# Designing a nanobody against a RelE/StbE toxin

The site on this target poses a problem of mixed chemistry: hydrophobic side chains lie among charged ones, on two helices beside a strand. A binder has to cover the oily patches without stripping water from polar groups that it cannot pair with. The target is a type II toxin-antitoxin mRNA interferase of the RelE/StbE family from Leptolyngbyaceae, or possibly one domain of it.

Target sequence: MAYRVEFKTEALAEIERLSPTNQERVLRKIRWLGDHFEQLTPQALTGNLSGLFKLRIGDYRSLYSFNDETELITIHRIGHRSGIYL

Starting nanobody (VHH): EVQLVESGGGLVQAGGSLRLSCAASGSFSLSLDVRWYRQAPGKQRELVASIIGNIIANYVDSVKGRFTISRDNAENTLYLQMNSLKPEDTAVYYCWDQKSVGSDDQYWGQGTQVTVSS

Predicted structure:
Amino acid sequence: MAYRVEFKTEALAEIERLSPTNQERVLRKIRWLGDHFEQLTPQALTGNLSGLFKLRIGDYRSLYSFNDETELITIHRIGHRSGIYL
Amino acid sequence: EVQLVESGGGLVQAGGSLRLSCAASGSFSLSLDVRWYRQAPGKQRELVASIIGNIIANYVDSVKGRFTISRDNAENTLYLQMNSLKPEDTAVYYCWDQKSVGSDDQYWGQGTQVTVSS
């Protein structure tokens, strides 16, 4: 069963600022995350990002949360690995 | 001024199919997040389907497996393929676009009527 994916407004704005090629790469990996989530071990974050999980997309990262009851993944942030954890 | 124009509605028997189109006019290009809504008589407008970057599609449960959202960026047009139509799908269908993500600027079409007879 695939998880549904929704985006917070901030994440959509971050995607919109990427090149078309990077938009496609990011969105395809996020789609993959939703399609395979039941077989994955989410990589949790700590500290002030506790409660979120990371998805690696080349040099980009997506920060997300999920709800197993509703089978929903929520994308909170998308950005280059060098700055997204700030 | 941005205009979104829906077409493709009509009267169809239950079990039939329709394809709705939403064309953006002028210099307006469809944004990253585009959607179809519908409003049945006496009900509130509800989301039917959304698509992000022609890659991530979401559907309300009542239409999953029957409806397909898609877009053609070269034609600047959003589509809704509706198969296995049911009388409860009867509504005015609207396309929606938010020109800039995170802005208050939302654009609605005028709607196209879909009527499904039993």
């Amino acid at each position: 069963m695939a998880y549904r994916v929704e985006f917070k407004t901030e994440a959509l704005a971050e995607i919109e600022r990427l090149s078309p090629t990077n938009q496609e790469r990011v969105l395809r990996k996020i789609r993959w995350l939703g399609d395979h989530f039941e077989q994955l071990t989410p990589q949790a974050l700590t500290g002030n990002l506790s409660g979120l999980f990371k998805l690696r997309i080349g040099d980009y990262r997506s920060l997300y949360s999920f709800n197993d009851e509703t089978e929903l993944i929520t994308i909170h942030r998308i950005g280059h690995r060098s700055g997204i954890y700030l | 001024e941005v205009q979104l124009v829906e077409s493709g509605g009509g009267l169809v028997q239950a079990g039939g199919s329709l394809r709705l189109s939403c064309a953006a006019s002028g210099s307006f290009s469809l944004s990253l997040d585009v959607r179809w809504y519908r409003q049945a008589p006496g009900k509130q407008r509800e989301l039917v389907a959304s698509i992000i970057g022609n890659i991530i599609a979401n559907y309300v449960d009542s239409v999953k497996g029957r409806f397909t959202i898609s877009r053609d960026n070269a034609e600047n047009t959003l589509y809704l393929q509706m198969n296995s139509l049911k009388p409860e799908d009867t509504a005015v269908y609207y396309c929606w676009d938010q020109k800039s993500v995170g802005s208050d600027d939302q654009y609605w079409g005028q709607g196209t009527q879909v009527t499904v007879s039993s």

The structures are predictions, and each effect comes from comparing computed interfaces, with nothing measured. Residues are numbered sequentially along each chain, without an antibody numbering scheme. Every mutant is built on, and compared with, the best design so far, called the incumbent.

At the start, the binder's CDR2 covers target F7 and the helix running through L27, while CDR1 and CDR3 meet the target helix from T9 to E16. All edits are in the binder.

## L32Y, I52T, I55L and G102H

L32 in CDR1 rests on target I15 and E16. In CDR2, I52 touches target F7, L12 and L27, and I55 lies along target E24, L27, R28 and R31. G102 in CDR3 grazes target T9.

Computed binding goes down sharply, and the starting design stays. No reliable pose emerges. A bulky ring at 32 or a polar threonine at 52 could disrupt hydrophobic packing, but the four edits cannot be separated.

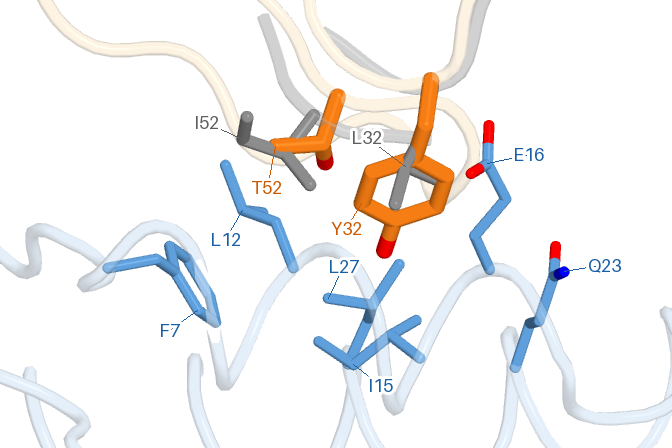
L32Y and I52T overlaid on the incumbent's pose near target F7, L12, I15 and L27, with old side chains gray, new ones orange and target residues blue. Each close-up shows one of several predicted models, with close polar atoms joined by dashes; the text counts only contacts that most of the models share.

## D33L and G53R

Both old residues make only glancing contact, D33 with target L12 and G53 with target L27.

This mutant ranks higher and becomes the incumbent. L33 remains peripheral, but R53 packs against target L27 and hydrogen-bonds to Q23 and the P20 backbone. Arginine probably suits the spot because its long stem can cover leucine while its tip reaches polar partners.

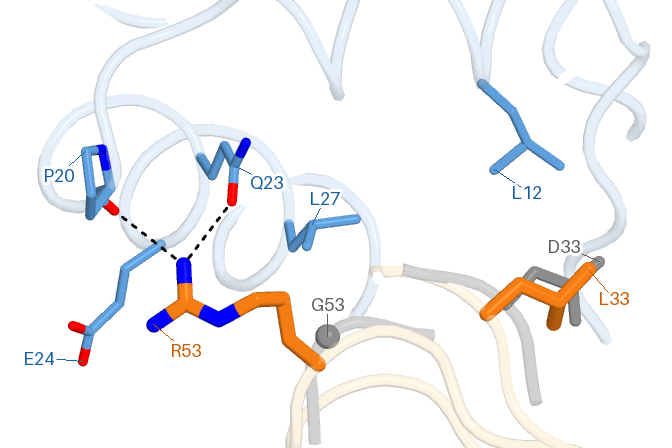
G53R and D33L with target L12, P20, Q23 and L27.

## F28Y and R53G

The binder's F28, in CDR1, has no persistent target contact. R53 holds target P20, Q23 and L27.

Predicted affinity decreases, so neither edit is kept. Y28 stays clear of the target, and G53 only brushes L27. Binder I56 also loses target L27, and N58 loses its hydrogen bond to the target V5 backbone. Removing the arginine is the likely cause, even though an unfavorable approach of binder K64 to target R4 disappears too.

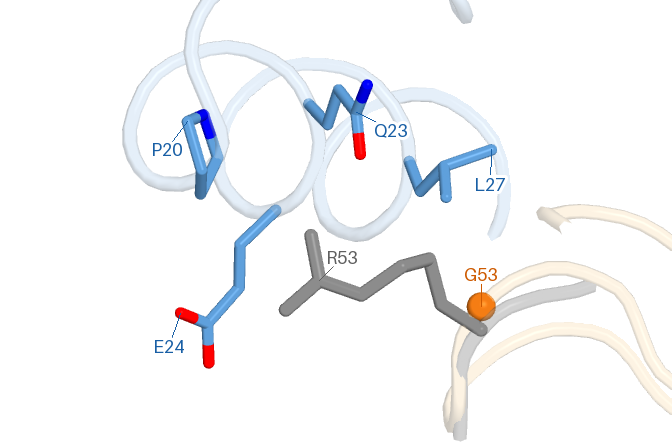
R53G beside target P20, Q23 and L27.

## F28Y, S100R, V101A and G102Y

Binder F28 is away from the interface. In CDR3, S100 skims target E16 and G102 skims T9. V101 packs on target T9, L12, A13 and E16, with a backbone hydrogen bond to E16.

The mutant is expected to be a stronger binder, and all four edits carry forward. Y102 covers target T9, E10 and A13 and hydrogen-bonds to the E10 backbone. A101 retains L12, A13 and the E16 bond, while Y28 and R100 add no firm contact. The tyrosine's broad face on the helix is the most plausible gain, though it is not tested alone.

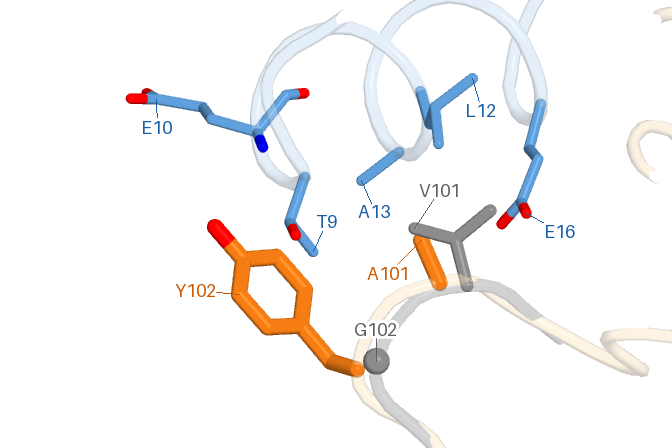
V101A and G102Y against target T9, E10, L12, A13 and E16.

## V34T and D104T

Neither V34 in CDR1 nor D104 in CDR3 touches the target consistently.

Computed binding goes up, making this the new incumbent. The threonines make no lasting contact either, but binder L32 now reaches target L12, and I56 reaches target R31. The loops may settle differently; direct contacts do not explain the gain.

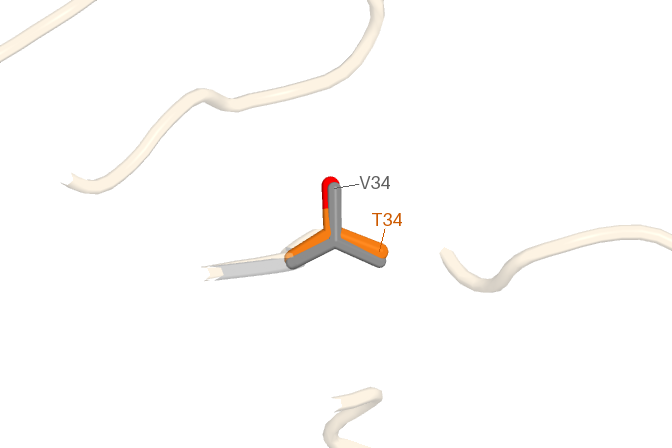
V34T, with no target residue near enough to draw.

## I55Q and I56H

I55 lies along target E24, L27, R28 and R31, and its backbone hydrogen-bonds to R31. I56 sits on target F7, L27, I30 and R31.

Predicted affinity is far lower, and the mutant is dropped. It has no dependable pose. Despite the nearby charges, this patch probably offers mostly hydrocarbon, including the stems of arginine and glutamate, which polar replacements would cover poorly.

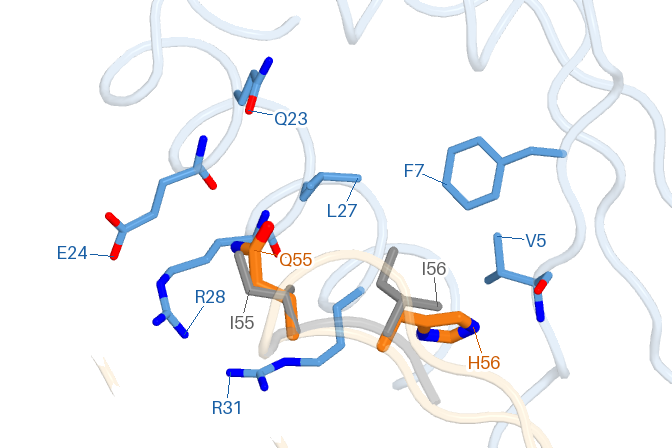
I56H and I55Q overlaid on the incumbent's pose near target F7, L27, R28 and R31.

## L32V and Y102K

L32 touches target L12, I15 and E16. Y102 covers target T9, E10 and A13.

The ranking is about level, and the incumbent stays. V32 keeps target I15 and E16 but lets go of L12. K102 gives up T9 and the backbone bond, yet packs on E10 and A13 and forms a salt bridge with E10. The charge pair may make up for the lost packing.

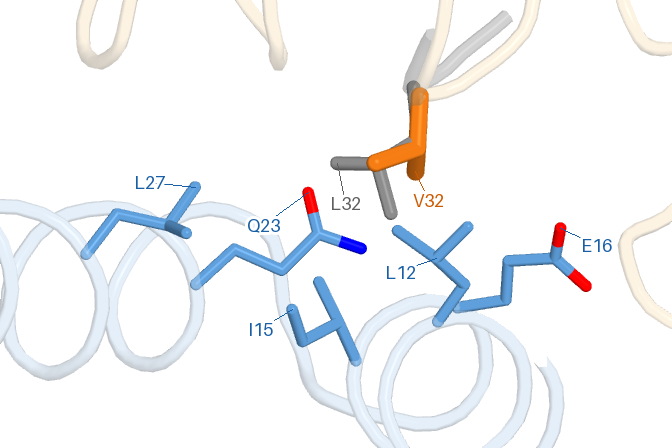
L32V near target L12, I15 and E16.

## I52Q and I56Y

These two isoleucines share target F7 and L27, and I56 extends to target I30 and R31.

The mutant ranks far lower and is set aside, with no trustworthy placement on the target. Glutamine would bring an amide into the most hydrophobic part of the site, and tyrosine may be too large for the space beside it. Either could be responsible.

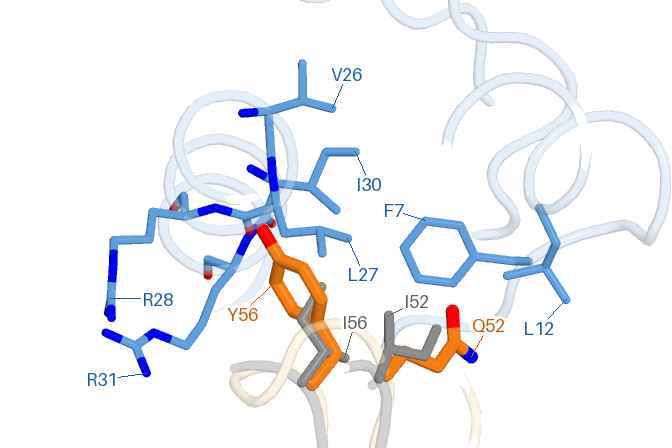
I56Y and I52Q overlaid on the incumbent's pose near target F7, L27, I30 and R31.

## R53Q and I55N

R53 bonds to target P20 and Q23. It shares target L27 with I55, which continues along the helix to R31.

Predicted affinity decreases steeply, leaving the incumbent in place. The pose is unresolved. Glutamine probably lacks arginine's reach, and asparagine offers little nonpolar surface, so two neighboring holds on one helix may weaken together.

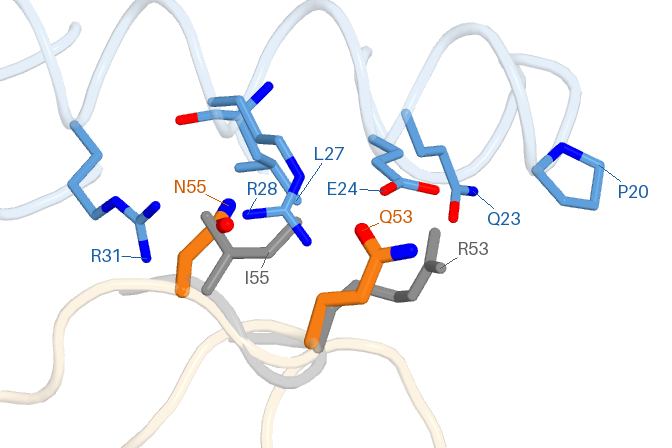
I55N and R53Q overlaid on the incumbent's pose near target P20, Q23, L27 and R31.

## L32I and L33P

L32 spans target L12, I15 and E16, while L33 just brushes L12.

A much weaker binder is expected, and both edits are discarded. I32 keeps only target E16. P33 packs on target L12, and binder S31 moves against target I15 and E16. Proline restricts the backbone and may shift CDR1, leaving a small polar serine to do a leucine's job.

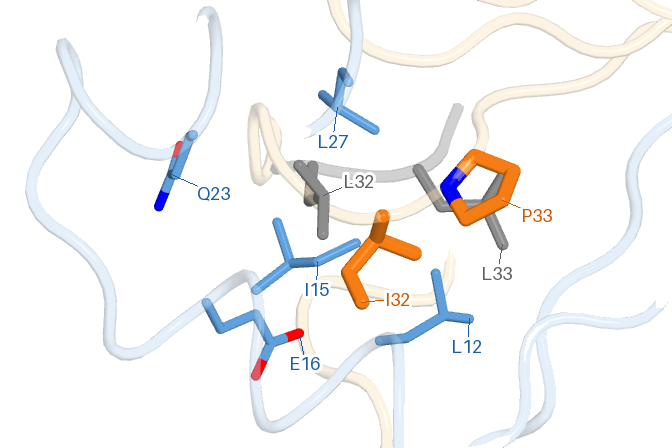
L32I and L33P near target L12, I15 and E16.

## R53G, I55P, A101S and Y102W

R53 and I55 grip the target helix from P20 to R31. A101 and Y102 sit on the other helix, from T9 to E16.

Computed binding goes down by a wide margin, and nothing is kept. The pose shifts, and none of the new residues holds a steady contact. Binder L32 also loses target L12 and E16, and I52 loses L27. Disturbing both loops at once probably dislodges the binder, which says little about any one edit.

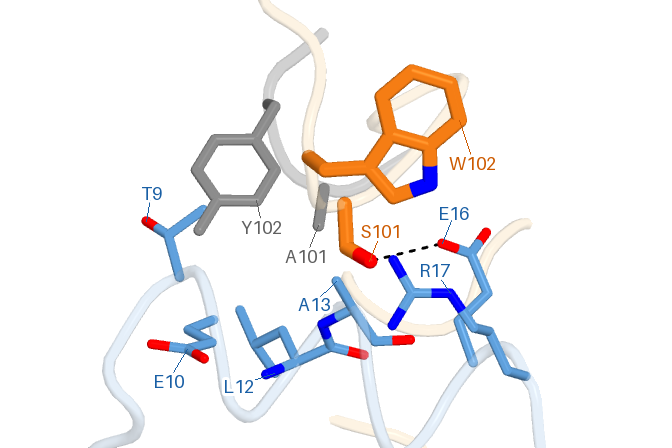
Y102W and A101S with target T9, E10, L12, A13 and E16.

## R53Y, I55V, N58G and R100L

R53 and I55 flank target L27, N58 hydrogen-bonds to the target strand backbone at V5, and R100 hardly meets target E16.

This mutant ranks far below the incumbent, which stays. No convincing pose is found. Glycine has no side chain to bond to the strand, valine shortens the cover on the helix, and tyrosine is unlikely to reproduce arginine's bonds, so the losses may add up.

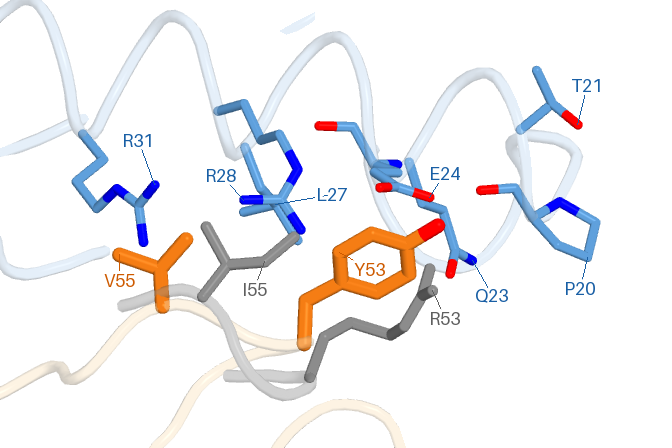
I55V and R53Y overlaid on the incumbent's pose near target P20, Q23, L27 and R31.

## I52V, R53N, I55L and Q98Y

I52 packs on target F7 and L27, R53 reaches target P20 and Q23, and I55 runs from target E24 to R31. Q98 in CDR3 lightly touches target L12 and E16.

Predicted affinity is lower, so the incumbent holds. V52 keeps its partners and adds target L12, and L55 loses only the packing on R31. N53 touches L27 but makes neither hydrogen bond. Y98 grazes target T9, while binder A101 loses L12 and Y102 loses T9 and A13. The missing bonds and looser CDR3 are the likelier causes.

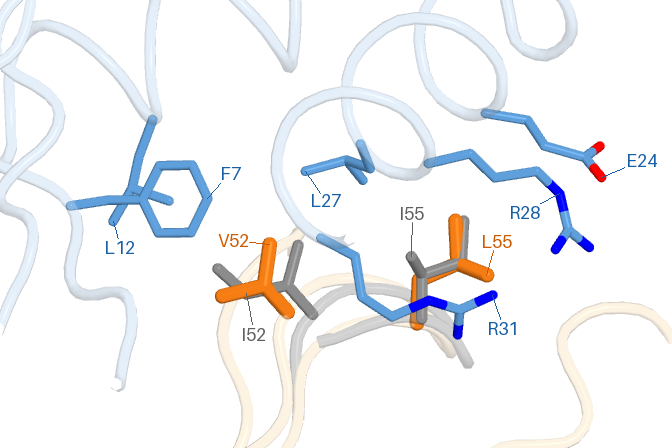
I55L and I52V with target F7, L12, E24, L27 and R28.

## R53D and N58K

Both old residues hydrogen-bond to the target backbone, R53 at P20 and N58 at V5. R53 also meets target Q23 and L27.

Computed binding goes down heavily, and the mutant is dropped without a credible pose. Aspartate would put a short, negative side chain near target E24, and lysine a positive one near target R4. Repulsion could therefore compound the loss of hydrogen bonds.

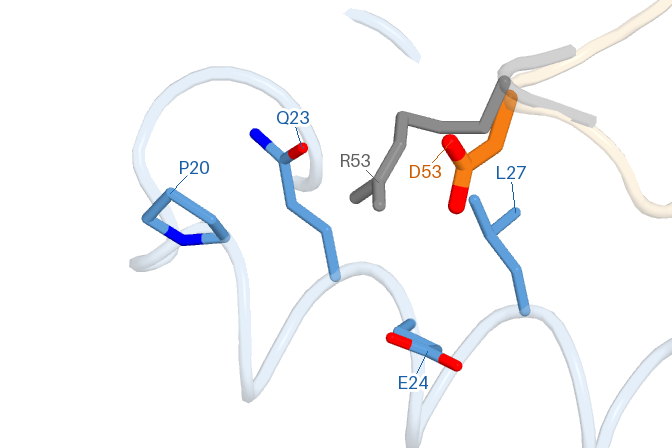
R53D overlaid on the incumbent's pose near target P20, Q23, E24 and L27.

## R53H and Q98H

R53 engages target P20, Q23 and L27, whereas Q98 only skims target L12 and E16.

The result is expected to be a weaker binder and is not retained. H53 packs on L27 without the hydrogen bonds, and H98 has no steady contact. Binder K64 again moves away from target R4, without rescuing the mutant. As with asparagine, covering L27 seems to be only part of what position 53 needs to do.

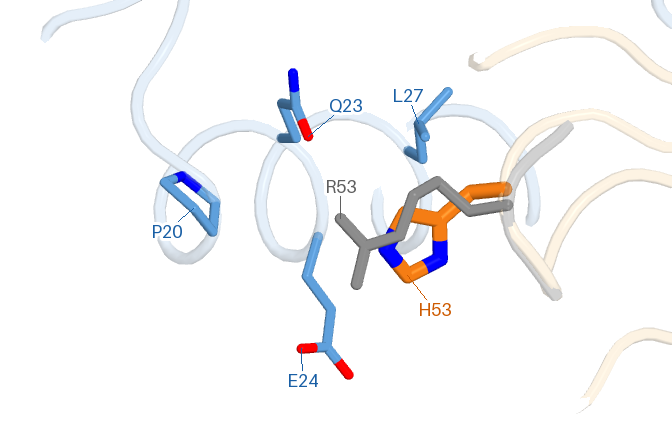
R53H beside target P20, Q23 and L27.

## I55L and A101V

I55 packs on target E24, L27, R28 and R31. A101 rests on target L12 and A13.

Predicted affinity is essentially unchanged, and the incumbent remains. L55 loses its packing on R31 but keeps the backbone bond. V101 adds packing on target T9 and E16, and binder I52 picks up target L12. Both positions appear to tolerate these aliphatic swaps, although opposing effects could cancel.

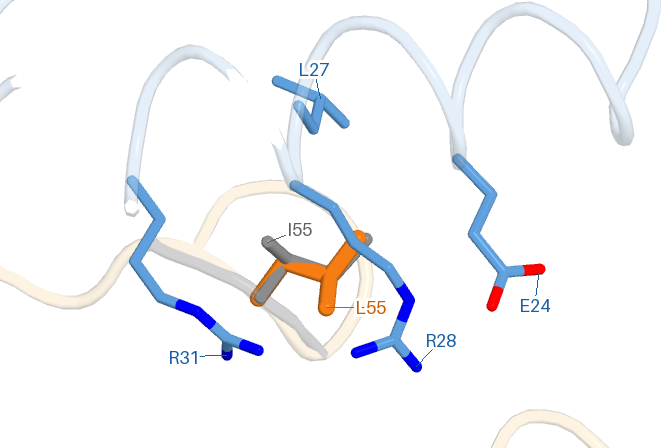
I55L along target E24, L27, R28 and R31.

## L30F and Y102G

The binder's L30, in CDR1, has no stable target contact. Y102 covers target T9, E10 and A13 and bonds to the E10 backbone.

The mutant ranks lower and is not kept. F30 stays off the target, and G102 merely grazes T9. This supports the inference that position 102 needs a side chain long enough to lie across the helix, as tyrosine and lysine do.

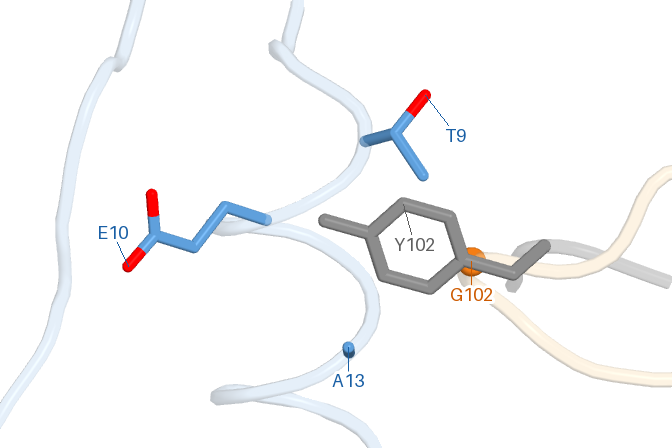
Y102G near target T9, E10 and A13.

## L32V and I52R

L32 sits on target L12, I15 and E16, and I52 on target F7 and L27.

Predicted affinity decreases greatly, no reliable pose remains, and the incumbent stays. Since L32V appeared earlier in a mutant that held its rank, I52R is the main suspect. It would push a large, charged group between hydrophobic target residues.

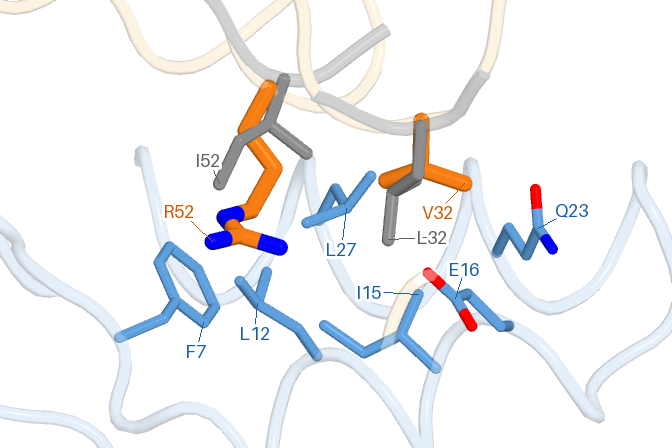
I52R and L32V overlaid on the incumbent's pose near target F7, L12, I15 and L27.

## The final design

The best design is the incumbent established by V34T and D104T, which also carries F28Y, D33L, G53R, S100R, V101A and G102Y. It ranks far higher than the start, and its interface is predicted with confidence.

Final sequence: EVQLVESGGGLVQAGGSLRLSCAASGSYSLSLLTRWYRQAPGKQRELVASIIRNIIANYVDSVKGRFTISRDNAENTLYLQMNSLKPEDTAVYYCWDQKRAYSTDQYWGQGTQVTVSS

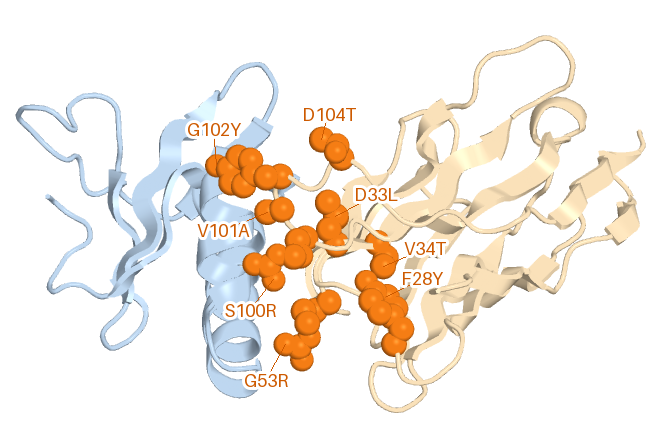
The whole final complex, with the target pale blue, the binder pale orange and side chains that differ from the start as orange spheres.

## What this target wants from a binder

The predictions favor an aliphatic CDR2 core over target F7, L27 and I30: isoleucine at binder positions 52 and 56, and isoleucine or leucine at 55. Beside it they favor R53, which combines packing with hydrogen bonds to target P20 and Q23, and N58, which bonds to the strand.

On the other helix, they favor leucine or perhaps valine at binder position 32, alanine or valine at 101, and tyrosine at 102, where a lysine paired with target E10 is a possible alternative.

They argue against polar or charged residues in the CDR2 core, replacing R53, glycine at 102 and proline at 33. Because every mutant combines edits, these assignments remain inferences, best supported at positions 53 and 102.